# Fitting a helical minibinder to SsrA-binding protein

A protein surface that mixes greasy side chains, exposed backbone and charges poses a problem of exchange: a partner must cover the nonpolar parts while repaying each polar group for the water it displaces. The surface here belonged to bacterial SsrA-binding protein, which helps rescue stalled ribosomes, and the partner was a 72-residue minibinder. All structures and binding effects below were predicted by computation, not measured in a laboratory.

Target sequence: MKVLNKNVRREFEILDTYEAGITLTGPEVKAIRTRGIKLDGSFVKIVGNEIHLINANIPIYEYADLENYDSKRTRKLLLHKKEILKLQSKLSQKPNLTIVPVSCYNKGSLIKLGIALGRGKKLWERKKVEKDTSEKRRMQKEVKEYLKK

Starting binder: SELAERLLAAVEAMPRGEVSTDALEELAESLEDRETMERVVAEVRRRVGDDDDFRVALKQIAWYLEKWFDEQ

Predicted structure:
Amino acid sequence: MKVLNKNVRREFEILDTYEAGITLTGPEVKAIRTRGIKLDGSFVKIVGNEIHLINANIPIYEYADLENYDSKRTRKLLLHKKEILKLQSKLSQKPNLTIVPVSCYNKGSLIKLGIALGRGKKLWERKKVEKDTSEKRRMQKEVKEYLKK
Amino acid sequence: SELAERLLAAVEAMPRGEVSTDALEELAESLEDRETMERVVAEVRRRVGDDDDFRVALKQIAWYLEKWFDEQ
Repeated sequence: MKVLNKNVRREFEILDTYEAGITLTGPEVKAIRTRGIKLDGSFVKIVGNEIHLINANIPIYEYADLENYDSKRTRKLLLHKKEILKLQSKLSQKPNLTIVPVSCYNKGSLIKLGIALGRGKKLWERKKVEKDTSEKRRMQKEVKEYLKK
Repeated sequence: SELAERLLAAVEAMPRGEVSTDALEELAESLEDRETMERVVAEVRRRVGDDDDFRVALKQIAWYLEKWFDEQ
């Protein structure tokens, strides 16, 4: 299993990446492996030298009857203090950076979260990527039309 | 052992987000080397039994500790 946060790559230039553990319950591990995790709209925040994944959705799996299950609970991430301090230092030096979740994946029997420092893209940077894709499709169509004739 | 009790306490606190990064690093420093860490992890694994939350937490903490010793 590997889930990508596709909107993040559209909205941010990815600079540095880090691999973090996620504090999960047994039911949540089962839910991720069967239902997945929804990373759209989620973000990462450092509070009191601890780092958290906020607003990520792990839908309850069908057979779990947990009356108090919170699919969007805040989850503490496992990252070495040295890495947290490095992130804090970079964020304080460059205020246009943020921490974003980029992927969630299996690593052996564990579930890991890929997080990254990202710089927000300007609107024109986003439109340039969309334009290049559109031009590639147009060129392919034009070649096909020419070959038919 | 005292180290096993500390690791078990961290395992029990982790599903609720109640274990701090400082506590995990202090534990790693007290373990001193990978061989001791592995022995203490094995002891706690036997004590955790079938509790899914604690087995998941132990695996995550063991991964954290292994990476810490790799980086020393």

In the starting model, the binder's fourth helix lay along the site, with Gln60 and Trp63 against the target's strands and Tyr64, Lys67, Trp68 and Glu71 gathered around target His80. The second helix met target Glu50 and Lys81, and the loop before it hydrogen-bonded to target Lys76. Each trial made one or two swaps in the baseline, the best binder up to that point.

## Gly17Tyr/Gln60Val

The binder with Gly17Tyr/Gln60Val was predicted to bind less avidly than the baseline. In the loop, Tyr17 added contact along target Thr74 to Lys76. In the fourth helix, however, Gln60 had hydrogen-bonded to target Lys112 and the backbone of Ile22 and Ile111, whereas valine merely rested against target Gly21 and Leu78. Losing those bonds was a plausible cost, though the swaps were not tested separately.

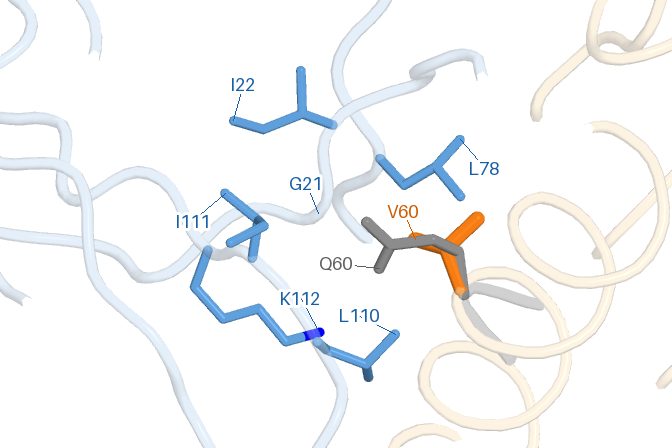
Gln60Val near target Ile22, Ile111 and Lys112, with the old side chain gray, the new one orange and target residues blue. Throughout, dashed lines are the polar contacts of just the one model drawn; the text goes by what most predictions agree on, which may be fewer bonds.

## Glu25Tyr

Next came Glu25Tyr, which sharply hurt predicted binding. From the second helix, glutamate had both lain against target Lys81 and hydrogen-bonded to its backbone. Tyrosine kept only the packing, and its rigid ring may have suited this charged patch poorly.

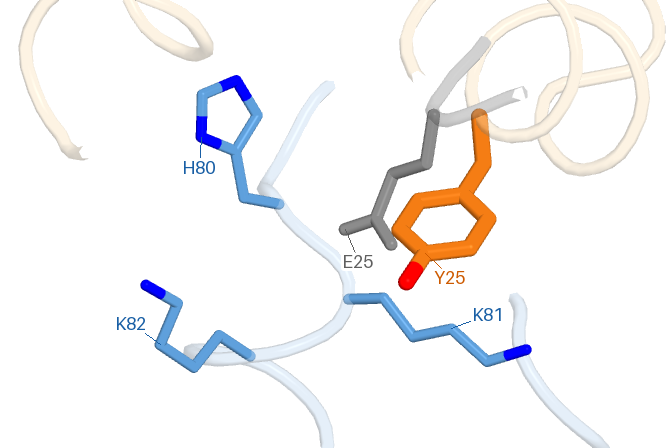
Glu25Tyr beside target His80, Lys81 and Lys82.

## Ser20Ala/Glu25Met

In silico, the Ser20Ala/Glu25Met variant's affinity fell far below the baseline's. The model could not place it reliably, so its contacts were unreadable. Ser20, in the loop, had only grazed target Glu50 and Lys76. Both swaps removed a polar group, and either could have been responsible.

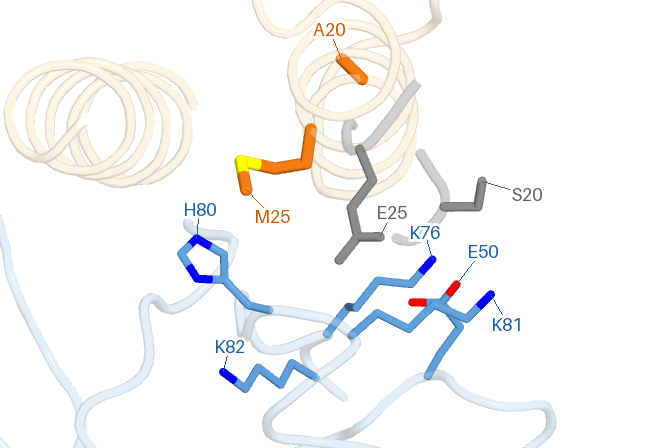
Ser20Ala/Glu25Met laid onto the earlier design's pose, near target Glu50, Lys76 and Lys81.

## Lys67Gln

The binder with Lys67Gln was expected to bind about as avidly as the baseline. Lysine had leaned on target His80 from the fourth helix, and glutamine scarcely reached it. That contact apparently contributed little at this stage, and lysine stayed.

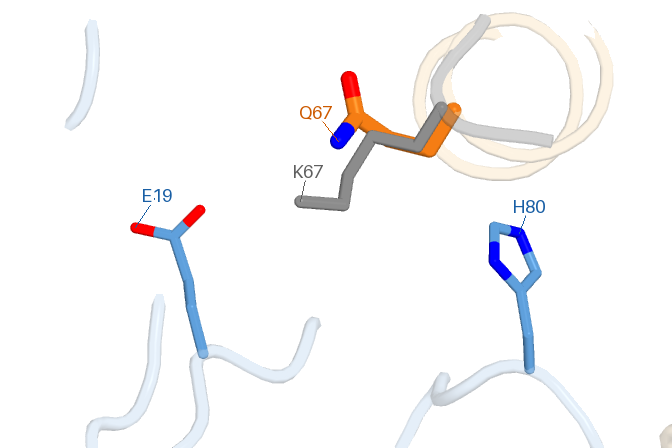
Lys67Gln with target Glu19 and His80.

## Glu18Val

Glu18Val came next, and it left predicted binding about the same. Neither side chain at this loop position made lasting contact with the target. Neighboring Gly17 lost its backbone hydrogen bond to target Lys76 without evident cost. The swap was not kept.

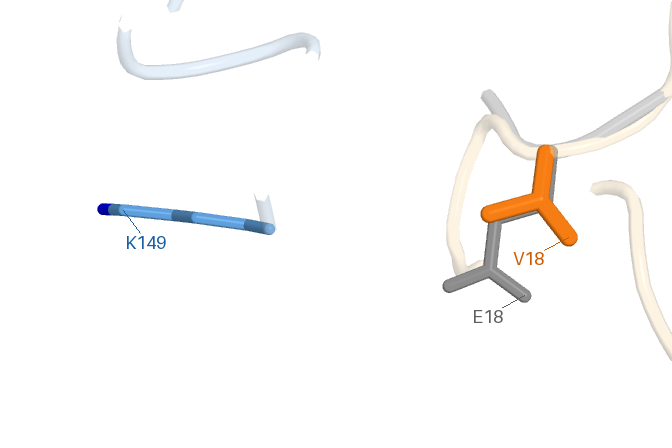
Glu18Val with target Lys149.

## Leu24Phe/Gln60Met

In silico, the Leu24Phe/Gln60Met variant's affinity declined relative to the baseline. Phe24, in the second helix, met target Leu78 more fully than leucine had, and binder Tyr64 also gained contact there. Methionine, like valine before it, touched target Gly21 and Leu78 but made none of glutamine's hydrogen bonds. The recurrence suggested that extra nonpolar contact was a poor substitute for them.

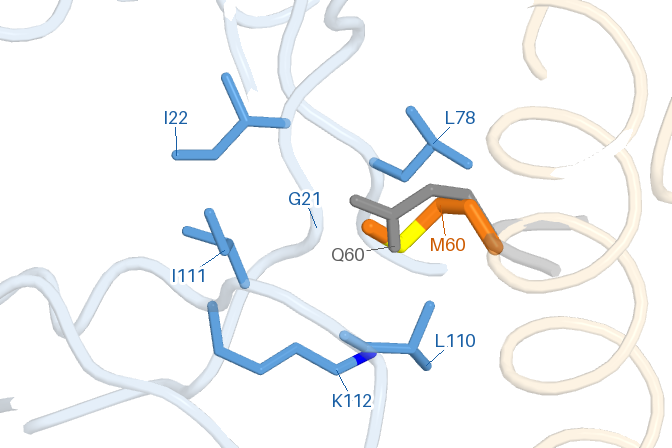
Gln60Met among target Gly21, Ile22, Leu78, Ile111 and Lys112.

## Asp52Glu

The binder with Asp52Glu was predicted to bind more avidly than the baseline, and replaced it. Aspartate, early in the fourth helix, had only brushed target Gly26. Longer by one methylene, glutamate settled against Gly26 and formed a salt bridge with target Lys30. Added reach with the same charge probably explained the gain.

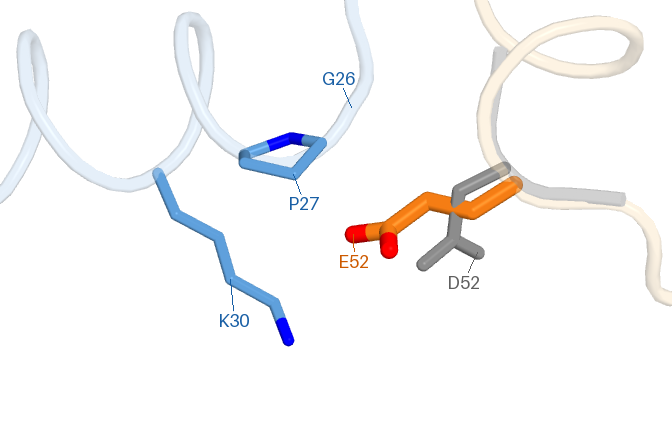
Asp52Glu beside target Gly26, Pro27 and Lys30.

## Gly17Gln

The next swap, Gly17Gln, helped predicted binding and was carried forward. Glycine had offered only a backbone hydrogen bond to target Lys76. Glutamine lay along target Arg75 and hydrogen-bonded to target Thr23 and the backbone of Thr23 and Lys76. A flexible amide can both donate and accept, which probably suited these exposed polar groups.

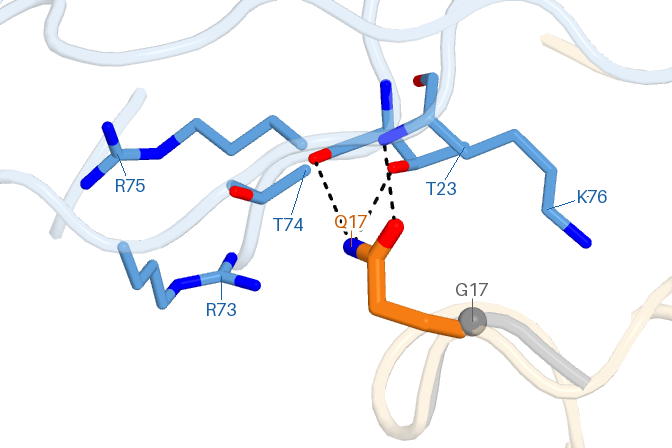
Gly17Gln beside target Thr23, Arg75 and Lys76.

## Val19Trp/Thr21Trp

In silico, the Val19Trp/Thr21Trp variant's affinity dropped steeply from the baseline. Trp19 kept the loop's backbone bond to target Lys76 and added contact with Leu78. At the start of the second helix, Trp21 touched target Glu50, Leu78 and Leu79 but gave up threonine's hydrogen bonds to Glu50. Binder Glu25 also lost its bond to target Lys81, and binder Tyr64 its contact with target Leu79. The two large rings may have displaced well-fitted neighbors.

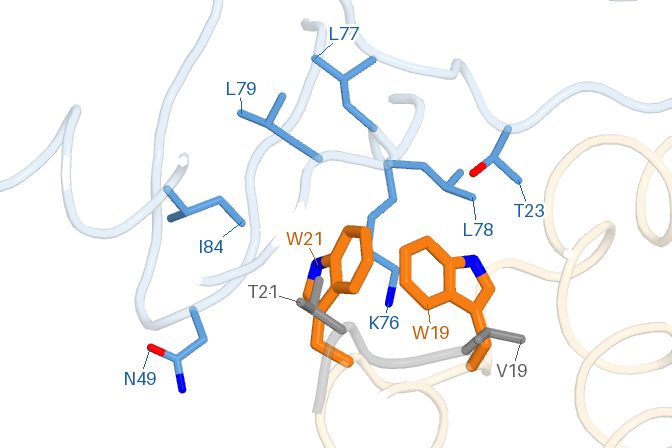
Val19Trp/Thr21Trp near target Lys76, Leu78, Leu79 and Ile84.

## Lys59Ala/Tyr64Met

The binder with Lys59Ala/Tyr64Met was expected to bind less avidly than the baseline. In the fourth helix, Lys59 had only skimmed target Ser109 and Leu110, and alanine still skimmed Leu110. Met64 kept tyrosine's contacts with target Leu78 to His80, while binder Glu25 lost its bond to target Lys81. A flexible chain may have covered this patch less well than a ring, but the contacts did not settle the cause.

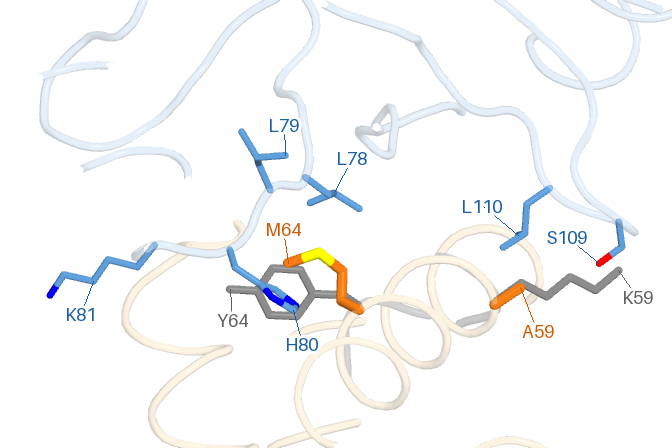
Lys59Ala/Tyr64Met with target Leu78, Leu79, His80 and Leu110.

## Thr21Val/Gln60Trp

Then came Thr21Val/Gln60Trp, a pair that greatly hurt predicted binding. Valine kept the backbone bond to target Glu50 and touched Lys81 and Ile84, but lacked the hydroxyl for threonine's side-chain bond. Trp60 spread across the target's strands and still bonded to Ile22, yet lost the bonds to Ile111 and Lys112. Both swaps traded hydrogen bonds for nonpolar contact, probably to the binder's cost.

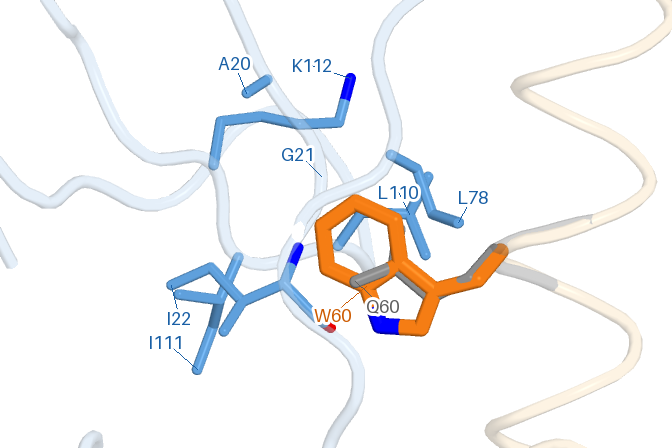
Gln60Trp among target Ile22, Leu78, Leu110, Ile111 and Lys112.

## Val19Ala/Trp68Leu

In silico, the Val19Ala/Trp68Leu variant's affinity was far below the baseline's. Ala19 retained the backbone bond to target Lys76, and Leu68, late in the fourth helix, still touched target His80, as binder Glu71 now did. Binder Glu52 lost its salt bridge to target Lys30. These modest changes did not explain so large a fall, though smaller side chains may have supported the binder's shape less well.

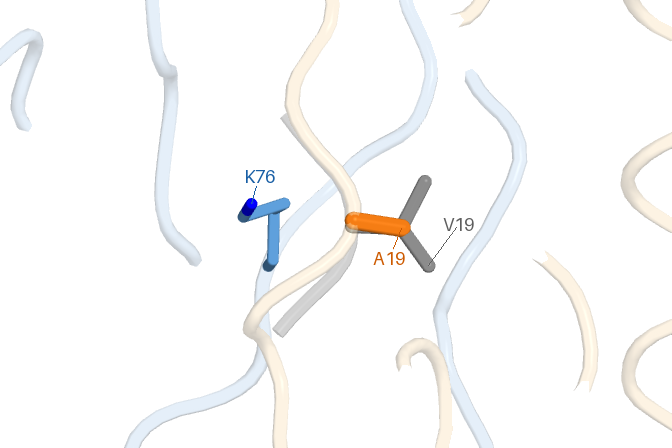
Val19Ala beside target Lys76.

## Ser20Gln

The binder with Ser20Gln was predicted to bind far less avidly than the baseline. No dependable docking emerged, although serine had hardly engaged target Glu50 and Lys76. Since the alanine-bearing variant had also lost its footing, serine's small hydroxyl may have helped shape the turn into the second helix.

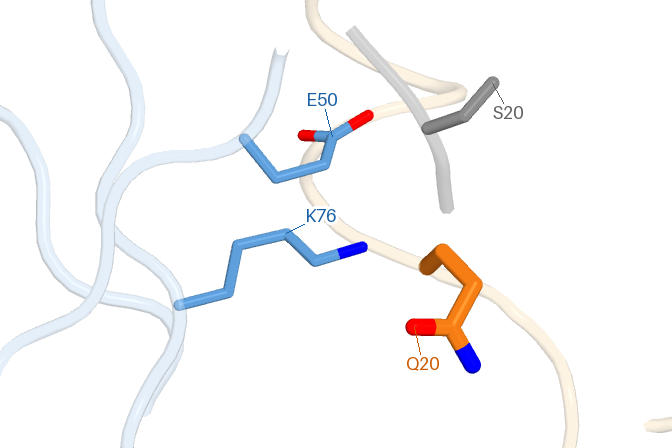
Ser20Gln laid onto the earlier design's pose, near target Glu50 and Lys76.

## Trp68Ser

Trp68Ser followed, and it severely hurt predicted binding. Tryptophan had rested against target His80, and with serine the binder's placement became uncertain. This lone swap suggested that the large ring mattered, either as a cover for the histidine or as support for the binder's fold.

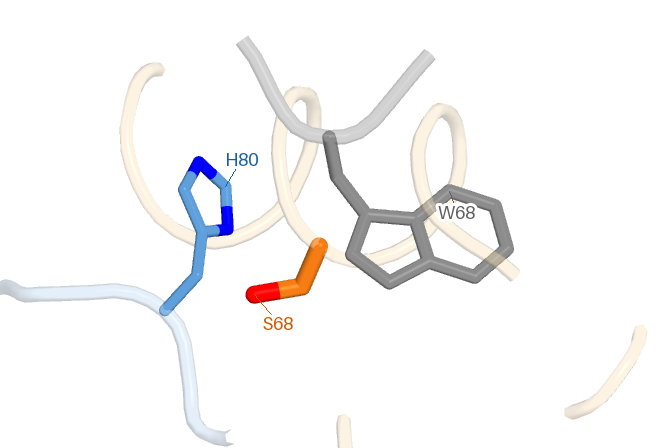
Trp68Ser beside target His80.

## Glu25Gln/Tyr64Trp

In silico, the Glu25Gln/Tyr64Trp variant's affinity improved over the baseline, and both swaps were carried forward. Trp64 kept tyrosine's contacts with target Leu78 to His80 and added a hydrogen bond to the Leu79 backbone, as an indole NH can. Binder Gln60 gained contact with target Leu78. Neither swap was tried alone, so the credit could not be divided.

Gln25 stayed against target Lys81 but lost the backbone bond, so that loss alone probably did not explain the earlier tyrosine result. Binder Glu71 no longer sat near the similarly charged target Glu83, and the bridge from binder Glu52 to target Lys30 disappeared, evidently dispensable here.

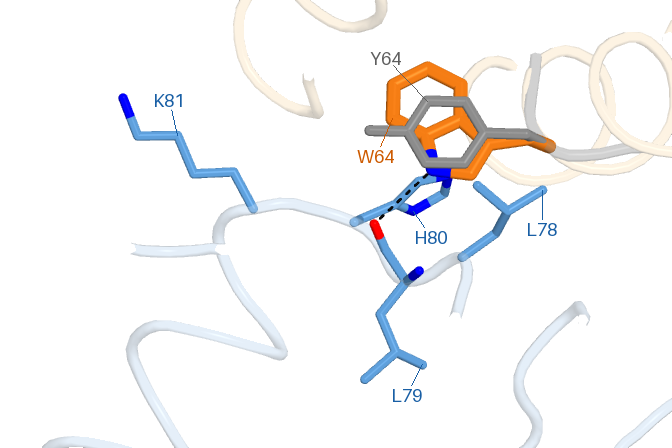
Tyr64Trp with target Leu78, Leu79, His80 and Lys81.

## Lys67Arg

The binder with Lys67Arg was expected to bind about as avidly as the baseline. By now Lys67 both touched target His80 and formed a salt bridge with target Glu83. Arginine, also long and positive, reproduced both interactions, and lysine was retained.

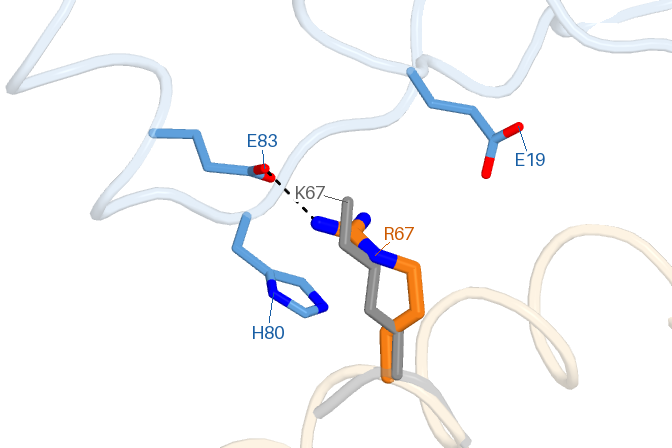
Lys67Arg near target His80 and Glu83.

## Gln17Asp

Next was Gln17Asp, which hurt predicted binding. In this baseline, glutamine lay along target Arg75 and bonded to the backbone of Thr74 and Lys76. Aspartate kept its own backbone bond to Lys76, bonded to target Thr23 and formed a salt bridge with Arg73, but left Thr74 and Arg75. Binder Gln60 also lost contact with target Leu78. The new charge pair apparently did not repay the loss of the longer amide.

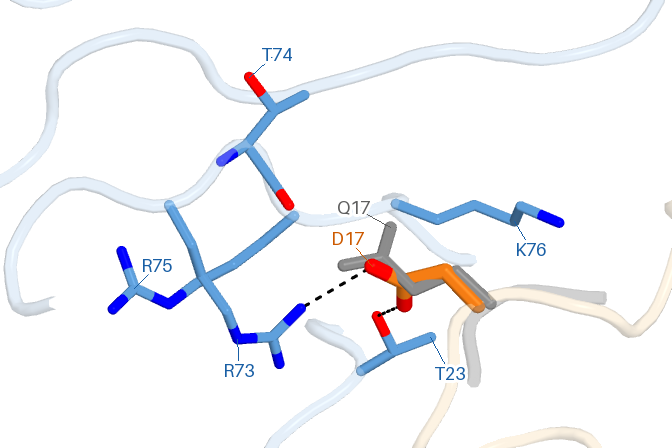
Gln17Asp with target Thr23 and Arg73 through Lys76.

## Gln17Arg/Lys67Asn

In silico, the Gln17Arg/Lys67Asn variant's affinity declined sharply relative to the baseline. Arg17 kept the backbone bond to target Lys76 but gave up glutamine's other contacts and brought its positive charge against target Arg73. The short Asn67 hardly reached target His80 and lost the bridge to Glu83. Binder Trp68 gained a backbone bond to His80, while Gln60 lost contact with target Leu78. Repulsion and the missing bridge may both have contributed.

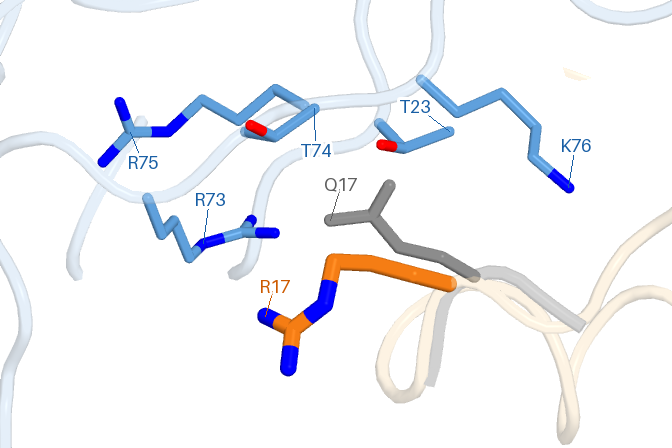
Gln17Arg with target Thr23 and Arg73 through Lys76.

## The resulting binder

The best design overall carried Gly17Gln/Glu25Gln/Asp52Glu/Tyr64Trp. It was predicted to bind far better than the starting binder, with a confidently modelled interface.

Final binder: SELAERLLAAVEAMPRQEVSTDALQELAESLEDRETMERVVAEVRRRVGDDEDFRVALKQIAWWLEKWFDEQ

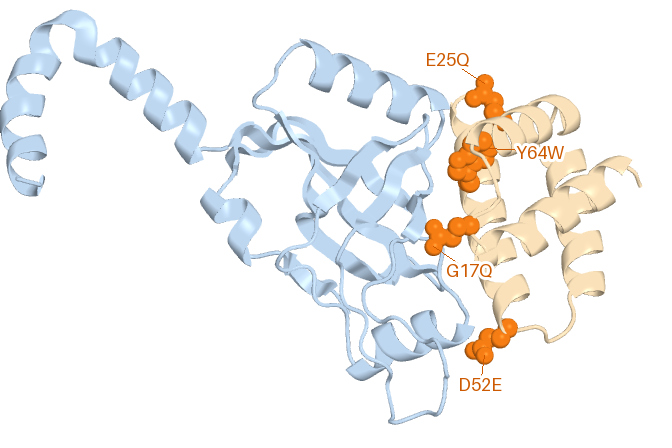
The final complex, with the target pale blue, the binder pale orange and the side chains that differ from the start as orange spheres.

## What this target wants

The predictions favored hydrogen-bonding side chains facing the target's exposed backbone. On the binder, that meant Gln60 for target Ile22, Ile111 and Lys112, and Gln17 for the stretch from target Thr74 to Lys76. They also favored small hydroxyls at binder positions 20 and 21, the latter bonding to target Glu50, and a flexible polar residue at 25 beside target Lys81.

Large rings were favored around target Leu78 to His80, with tryptophan at binder positions 64 and 68. Glutamate was preferred to aspartate at 52, near target Gly26, while lysine and arginine served equally at 67. Binder Met14, Asp22, Asp53, Val56, Trp63 and Glu71 also carried contacts but were never varied.

The predictions disfavored replacing Ser20, shrinking Trp68 or putting a charge at 17. With less certainty, because the swaps came in pairs, they disfavored bulky rings at 19 and 21 and hydrophobic replacements for Gln60. Added contact was generally a poor bargain when it cost a network of hydrogen bonds.